# Nanobody design against a Nonlabens immunity protein

Target, immunity protein 50 of a polymorphic toxin system from Nonlabens: MNEEIYISDSFGDFNVVVEGDEHSLWAYVFENVNEEYQILCDGFICSRGLTVQSNEDVKTYIEKGSQPPLMEEYASTVAIQENLSPTDISISINMVEIVVEVKSVPFLKIDFEHLKPYSKAVSKDGPYGFAWREEI

Starting nanobody, numbered sequentially along the chain: EVQLVESGGGVVQPGGSLRLSCVASRIIESSINMAWYRQTPGNQRDWLATILGLDFTIYADSVKGRFTVSRDNAKNTVYLQMNSLRPEDTALYYCRDIVFGYWGQGTLVTVSS

Modelled complex:
């Protein structure tokens, strides 16, 4: 049974929320414009233990109101991060990018220029964003 | 408040078509995950379709083959194309960021002669 995770941080008018349900950890990026939020990007950080095999499995979780779980097809070798607590997660924001670390390892990167989420939990580009490449 | 606005509802004859729009934030790439729901009075909201990233789509069995969700990033808009409409499709239709879970006011669709 996984602990709920809710962490937020901000830089100027930008806010980042990391939210985890039972099965996955996601980030949301908002811009505050005249005291109203604009959603800029959702970013997939990692699985908390669950991967699913098919679109039908994803559909089942969505029908229950869950965040979209990671399909095994898109999972990297580090996709599953078990036993996460809020203290395992850190957010850093500057004028160039947002980085979310899991257990002191960068897992999600979103640059402000393109607002594309790159995730270490993702093995190939698709519904969970872009696969993270350390260099190149 | 989150800026998600539905539009395109109206009155249409059975067998007709209608296209709903959901306007999201100004900057959308592949990473805002959107869904369509509908609700009739006295009932829970029913999930209809989800788009993950640019073009990965999933549909509820009740609308598969009749409804199509799509995205136009140049317009920051997600669409729901509804074809072969039936009286039982009459409902208030909502778009939602499925990860964040925020709901708008909805747009009404009435399928009636």

All structures and binding effects here were predicted by computation and should not be taken for experimental measurements.

## 1. F56I

Mutant F56I showed enhanced predicted binding and became the current lead. In the binder's CDR2, Phe56 had rested against target Asn55, Met71 and Pro127; isoleucine exchanged Met71 for Tyr74. The pose shifted, drawing binder Glu29 into a salt bridge with target Lys116 and binder Asn33 onto Pro127, while several contacts with target Gln38 and Ile39 disappeared. The benefit may have come from this repositioning.

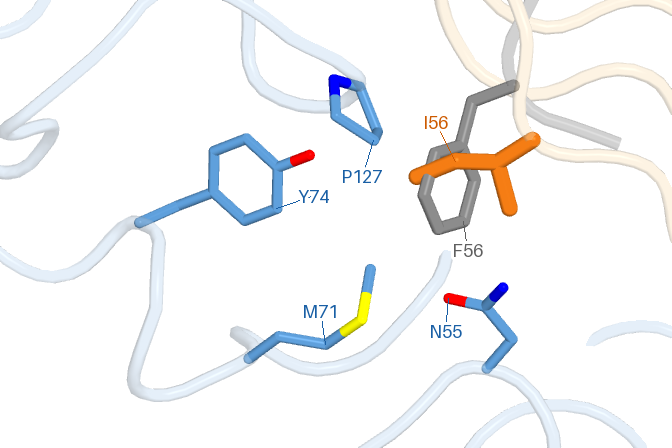
F56I near target Asn55, Met71, Tyr74 and Pro127, with the old side chain gray, the new one orange and the target blue. These views use one predicted model apiece and draw its polar contacts as dashes; the discussion ignores those that don't recur across predictions.

## 2. S30G

When it came to S30G, predicted binding got far worse, and no reliable pose emerged. Ser30 in CDR1 had hydrogen-bonded to the backbone of target Leu40 and touched Cys41 and Leu115. Glycine lacks a hydroxyl and makes a loop more flexible, either of which could explain the loss.

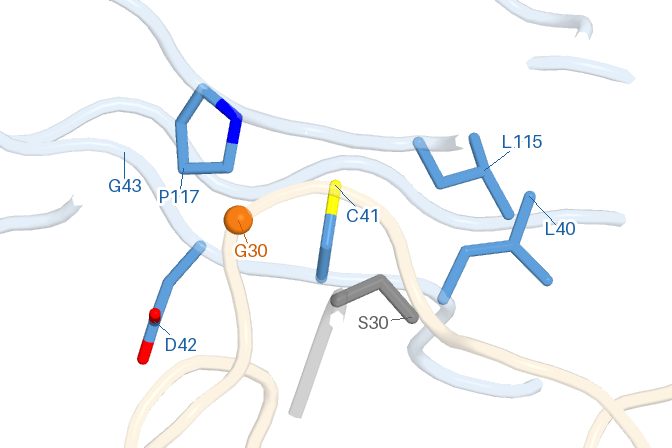
S30G laid onto the earlier pose, near target Leu40, Cys41 and Leu115.

## 3. I32V and I98L

Together, I32V and I98L left the nanobody a much weaker predicted binder, without a dependable placement. Ile32 in CDR1 had lain against target Pro127, and Ile98 in CDR3 against target Gln67. Both edits kept the hydrophobic character, so altered shape may have mattered, but their effects could not be separated.

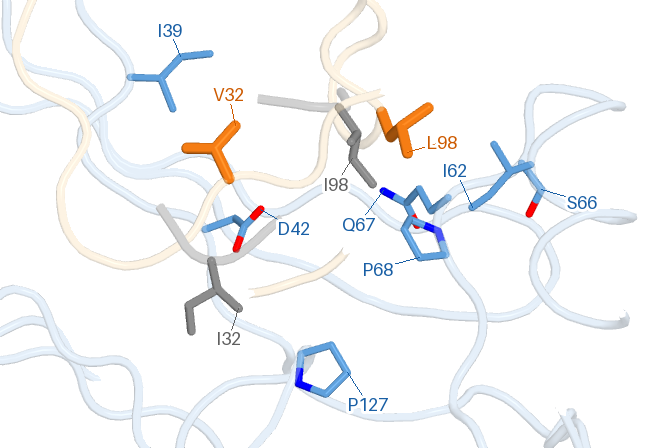
I32V and I98L, with target Ile39, Asp42, Gln67 and Pro127.

## 4. I27L and N33V

According to the prediction, the I27L/N33V mutant bound far worse than the current lead, and its pose was uncertain. Within CDR1, Ile27 had made no lasting target contact, whereas Asn33 had hydrogen-bonded to target Gln67 and the Pro127 backbone. Valine's side chain cannot form hydrogen bonds, a plausible cause, although I27L might also have disturbed the loop.

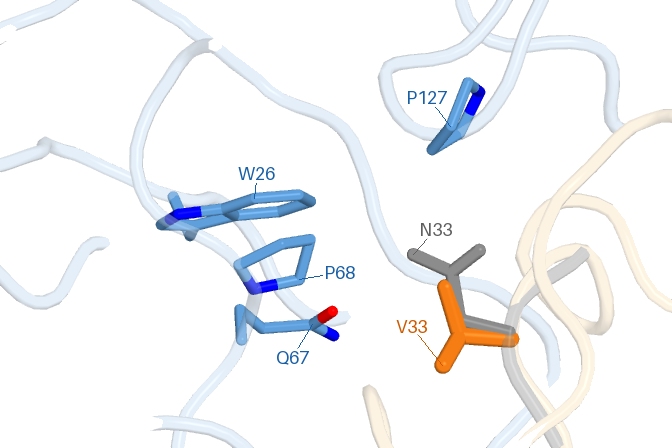
N33V laid onto the earlier pose, near target Trp26, Gln67, Pro68 and Pro127.

## 5. S30L, L52Y and V99P

With S30L, L52Y and V99P, the binder was expected to rank far below the current lead, and no convincing complex formed. Ser30 again lost its hydroxyl. Leu52 in CDR2, which had contacted target Pro68 and Pro127, became bulkier. Val99 in CDR3, formerly against target Tyr28, Ser66 and Gln67, became a rigid proline. Any of these could have been responsible.

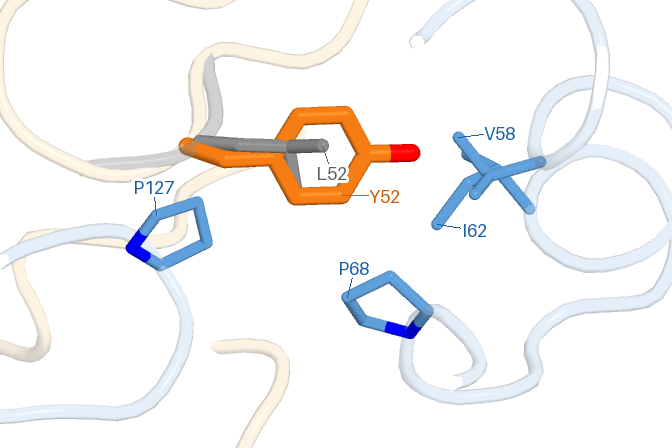
L52Y laid onto the earlier pose, near target Val58, Ile62, Pro68 and Pro127.

## 6. I32V, I58L and V99G

The edits were I32V, I58L and V99G; the predicted hold on the target was tighter, making this the current lead. Binder Val32 contacted target Cys41 in place of Pro127. Leu58 in CDR2 kept target Lys59 and added Asn55 on the same helix, while binder Gly99 only grazed the target. Binder Asn33 and Leu52 left Pro127. Smaller side chains may have let the loops settle differently, but no single edit could be credited.

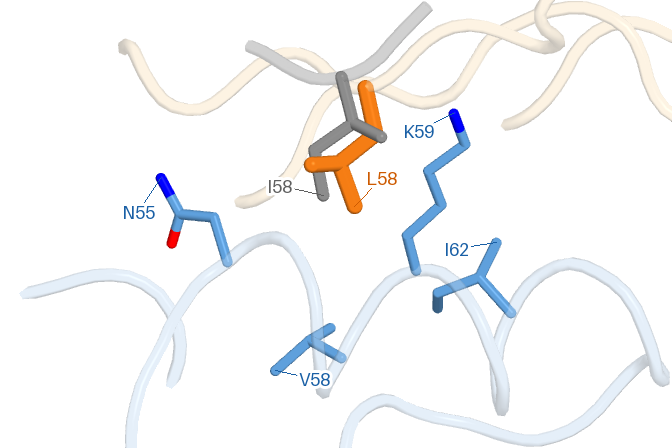
I58L beside target Asn55, Val58, Lys59 and Ile62.

## 7. L58W, D97N and I98F

Mutant L58W/D97N/I98F showed diminished predicted binding. Binder Trp58 spread along the target helix to Val58 and Ile62 and hydrogen-bonded to the Asn55 backbone. In CDR3, Asn97 replaced a like-charge approach to target Asp42 with a hydrogen bond. Binder Phe98 left target Ile62 and reached Tyr28 and Pro68, while binder Phe100 lost Tyr28. These mostly attractive contacts did not explain the decline.

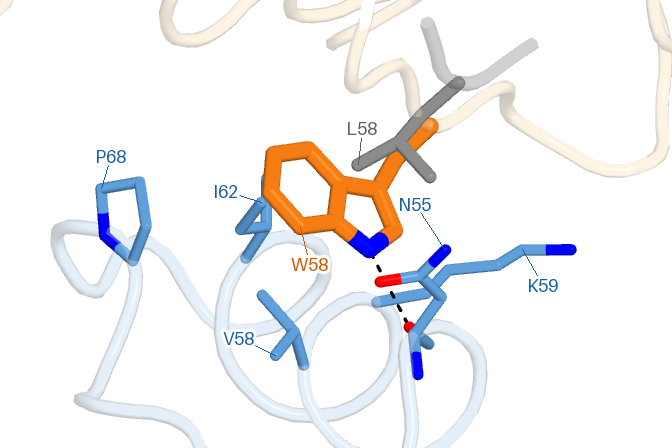
L58W beside target Asn55, Val58, Lys59 and Ile62.

## 8. I98L

As for I98L alone, predicted binding got worse. Binder Leu98 kept isoleucine's contacts with target Ile62 and Gln67, even adding a hydrogen bond from its backbone to Gln67. The contacts offered no explanation, though isoleucine's branching near the backbone may have suited CDR3 better.

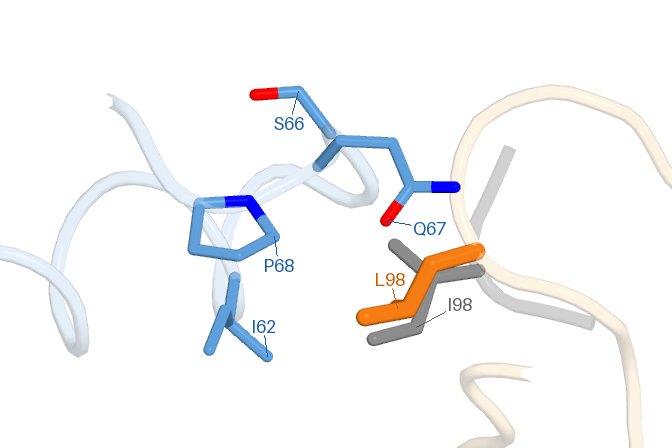
I98L beside target Ile62, Ser66, Gln67 and Pro68.

## 9. L52F and D97S

L52F and D97S left a much weaker predicted binder. Binder Leu52 had touched only target Pro68; phenylalanine also reached Trp26, Val58, Pro127 and Tyr128. Binder Ser97 removed the negative charge near target Asp42 and met Ile39, while binder Ile98 lost target Ile62. As with L52Y, an aromatic ring may have crowded this site, though neither was tested alone.

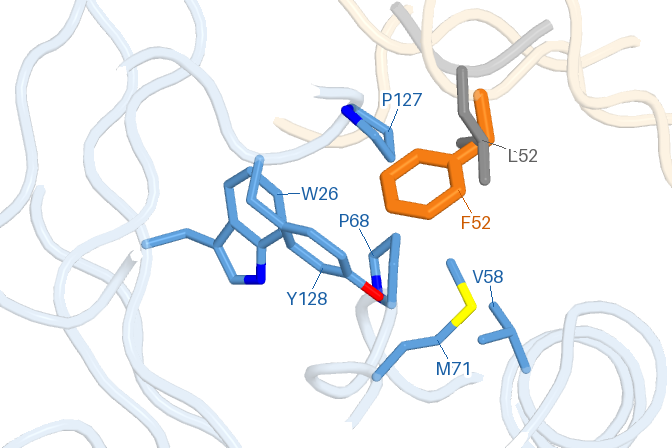
L52F among target Trp26, Val58, Pro68, Pro127 and Tyr128.

## 10. E29V and I56Y

The prediction had the E29V/I56Y mutant binding far better than the current lead, which it replaced. Binder Ile56 had touched only target Pro127. Tyrosine added Met71 and a hydrogen bond to Asn55, apparently suiting a nonpolar patch with a polar edge. Neither Glu29 nor Val29 in CDR1 made steady contact, yet the pose shifted. Binder Arg26 switched its salt bridge from target Glu31 to Glu36 and paired its backbone with Ile39. Either edit could have driven the gain.

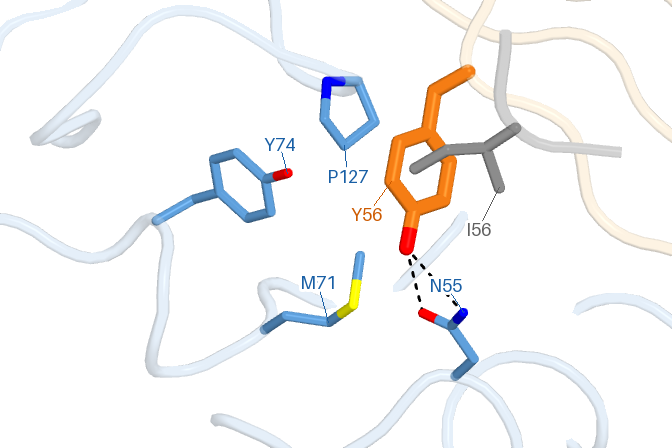
I56Y beside target Asn55, Met71, Tyr74 and Pro127.

## 11. G53M

With G53M, the binder was predicted to rank alongside the current lead, which was kept. Gly53 in CDR2 had formed a backbone-to-backbone hydrogen bond with target Pro127. Methionine instead lay against Pro117, Pro127 and Gly129, so the new packing perhaps offset the lost bond.

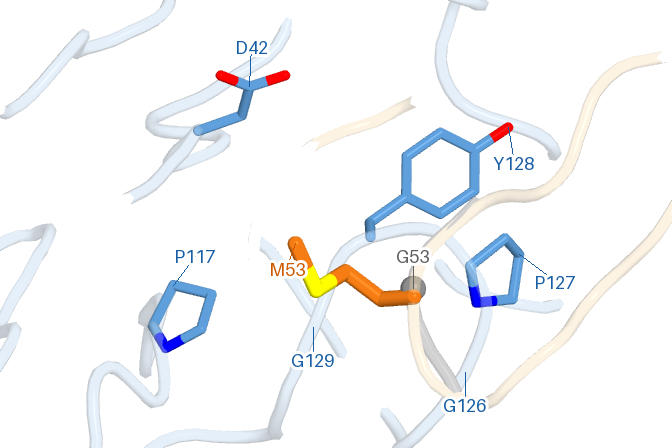
G53M near target Pro117, Pro127 and Gly129.

## 12. S31N

The edit was S31N; the predicted hold was neither appreciably tighter nor looser, and it was not carried forward. Like serine, Asn31 in CDR1 hydrogen-bonded to the backbones of target Leu40 and Asp42 and touched Cys41. One small polar residue seemed able to stand in for the other.

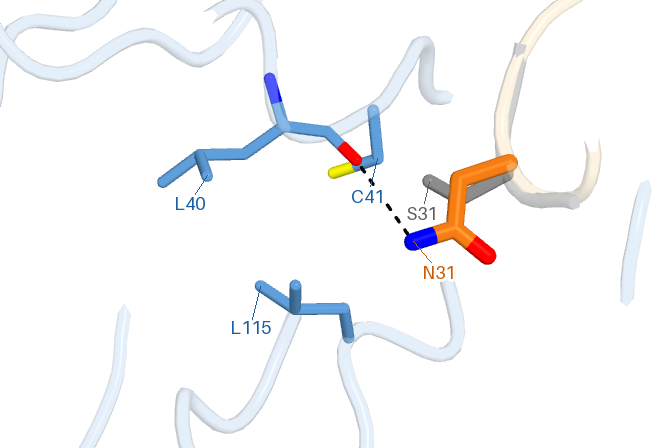
S31N beside target Leu40, Cys41 and Leu115.

## 13. R26I, L54H and Y102W

Mutant R26I/L54H/Y102W showed greatly diminished predicted binding. In CDR1, Ile26 kept none of arginine's contacts with target Glu36 through Ile39. In CDR2, His54 gave up leucine's packing on target Asp125, Gly126 and Phe130 for contacts with Asp42, Pro117 and Gly129. In CDR3, Trp102 lost tyrosine's contact with target Ile39. Binder Ile28 and Ser31 also lost hydrogen bonds to the target strand, suggesting that CDR1 had partly peeled away.

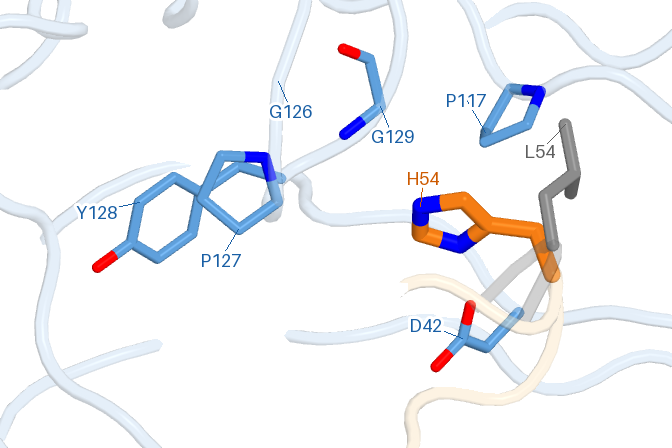
L54H, with the old binder laid onto the new pose, near target Asp42, Pro117 and Gly129.

## 14. R26I

When it came to R26I alone, predicted binding got worse. Binder Ile26 touched only target Gln38, losing the Glu36 salt bridge and the backbone bond to Ile39. Arginine's reach and charge probably anchored CDR1 on this acidic strand. The drop was smaller than in the preceding mutant, implying that L54H, Y102W or both had added to that loss.

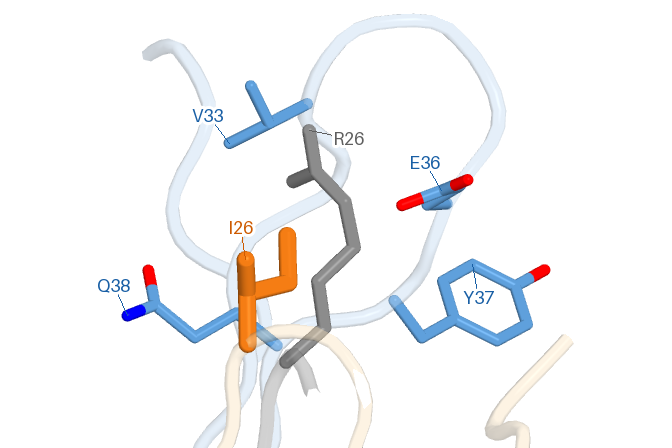
R26I beside target Glu36, Tyr37 and Gln38.

## 15. V32K and Y56N

V32K and Y56N left the nanobody a weaker predicted binder. Binder Lys32 traded target Cys41 for Ile39 and formed a salt bridge with Asp42, but binder Asn33 lost its backbone bond to Asp42. Binder Asn56 kept target Pro127 while losing Met71 and the hydrogen bond to Asn55. The new charge pair apparently could not compensate.

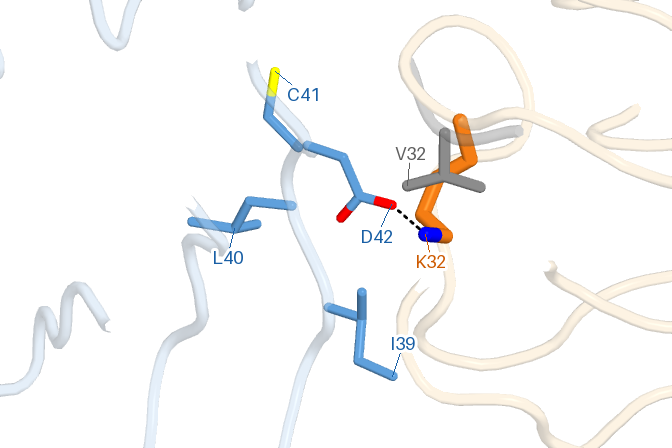
V32K beside target Ile39, Cys41 and Asp42.

## 16. I28V and Y59V

According to the prediction, the I28V/Y59V mutant bound much like the current lead, which stayed in place. Val28 in CDR1 retained the backbone bond to target Ile39 and the packing on Leu40 and Leu115. Val59 in CDR2 still bonded through its backbone to target Lys59. Reliance on main-chain atoms probably made both positions tolerant.

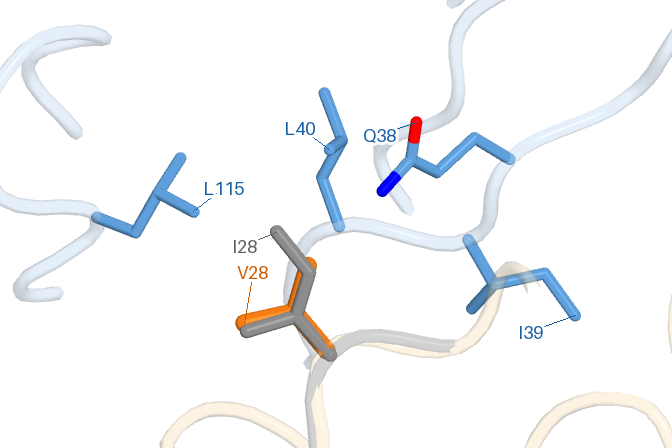
I28V beside target Ile39, Leu40 and Leu115.

## 17. I28L and S31F

With I28L and S31F, the binder was expected to rank alongside the current lead, and neither edit was kept. Binder Leu28 lost target Leu115, while binder Phe31 gained it and gave up serine's hydrogen bond to Leu40. The backbone pairing with target Ile39 and Asp42 survived, which may have mattered more than either side chain.

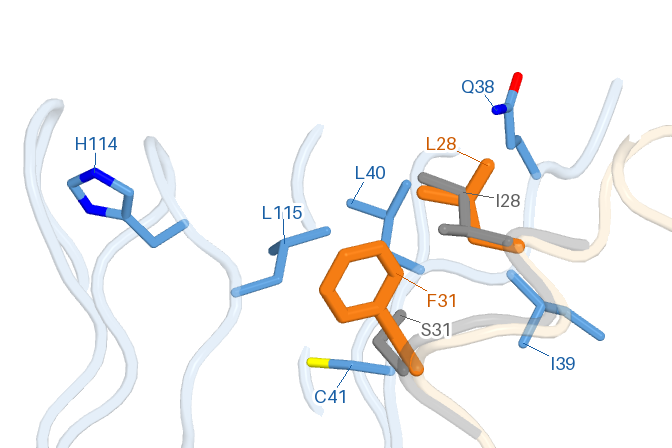
I28L and S31F near target Ile39, Leu40, Cys41 and Leu115.

## What the predictions favored

The best design was mutant 10, carrying E29V, I32V, F56Y, I58L and V99G relative to the start. It was predicted to bind far better than the starting nanobody, with a confidently modelled interface.

Final sequence: EVQLVESGGGVVQPGGSLRLSCVASRIIVSSVNMAWYRQTPGNQRDWLATILGLDYTLYADSVKGRFTVSRDNAKNTVYLQMNSLRPEDTALYYCRDIGFGYWGQGTLVTVSS

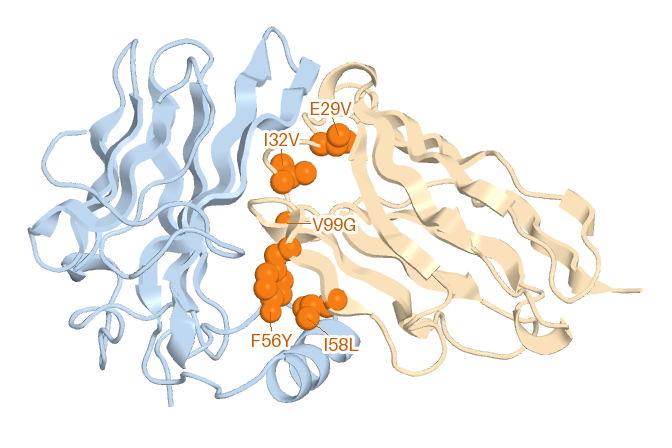
The final complex, with the target pale blue, the binder pale orange and side chains differing from the start as orange spheres.

The predictions favored a CDR1 paired with the target strand from Glu36 to Asp42. At binder position 26, long, positive arginine suited target Glu36. Position 28 accepted several aliphatic residues, and position 31 took polar or aromatic ones, with backbone bonds intact throughout.

In CDR2, the best design placed leucines at 52 and 54 against target Pro68 and the loop around Pro127, tyrosine at 56 against Asn55, Met71 and Pro127, and leucine at 58 against Asn55. Framework Trp47 and Asp61 held the target helix at Lys59. In CDR3, isoleucine was preferred to leucine at 98, and aromatic Phe100 and Tyr102 covered target Ile39.

The predictions argued against replacing binder Arg26 or Ile98, and against removing the Ser30 hydroxyl, at least in the earlier pose. Mutants with aromatic residues at binder positions 52, 58 or 98, or without Asn33, also fared worse, though always alongside other edits. Extra contacts, or relief of the like charges between binder Asp97 and target Asp42, did not ensure better predicted binding.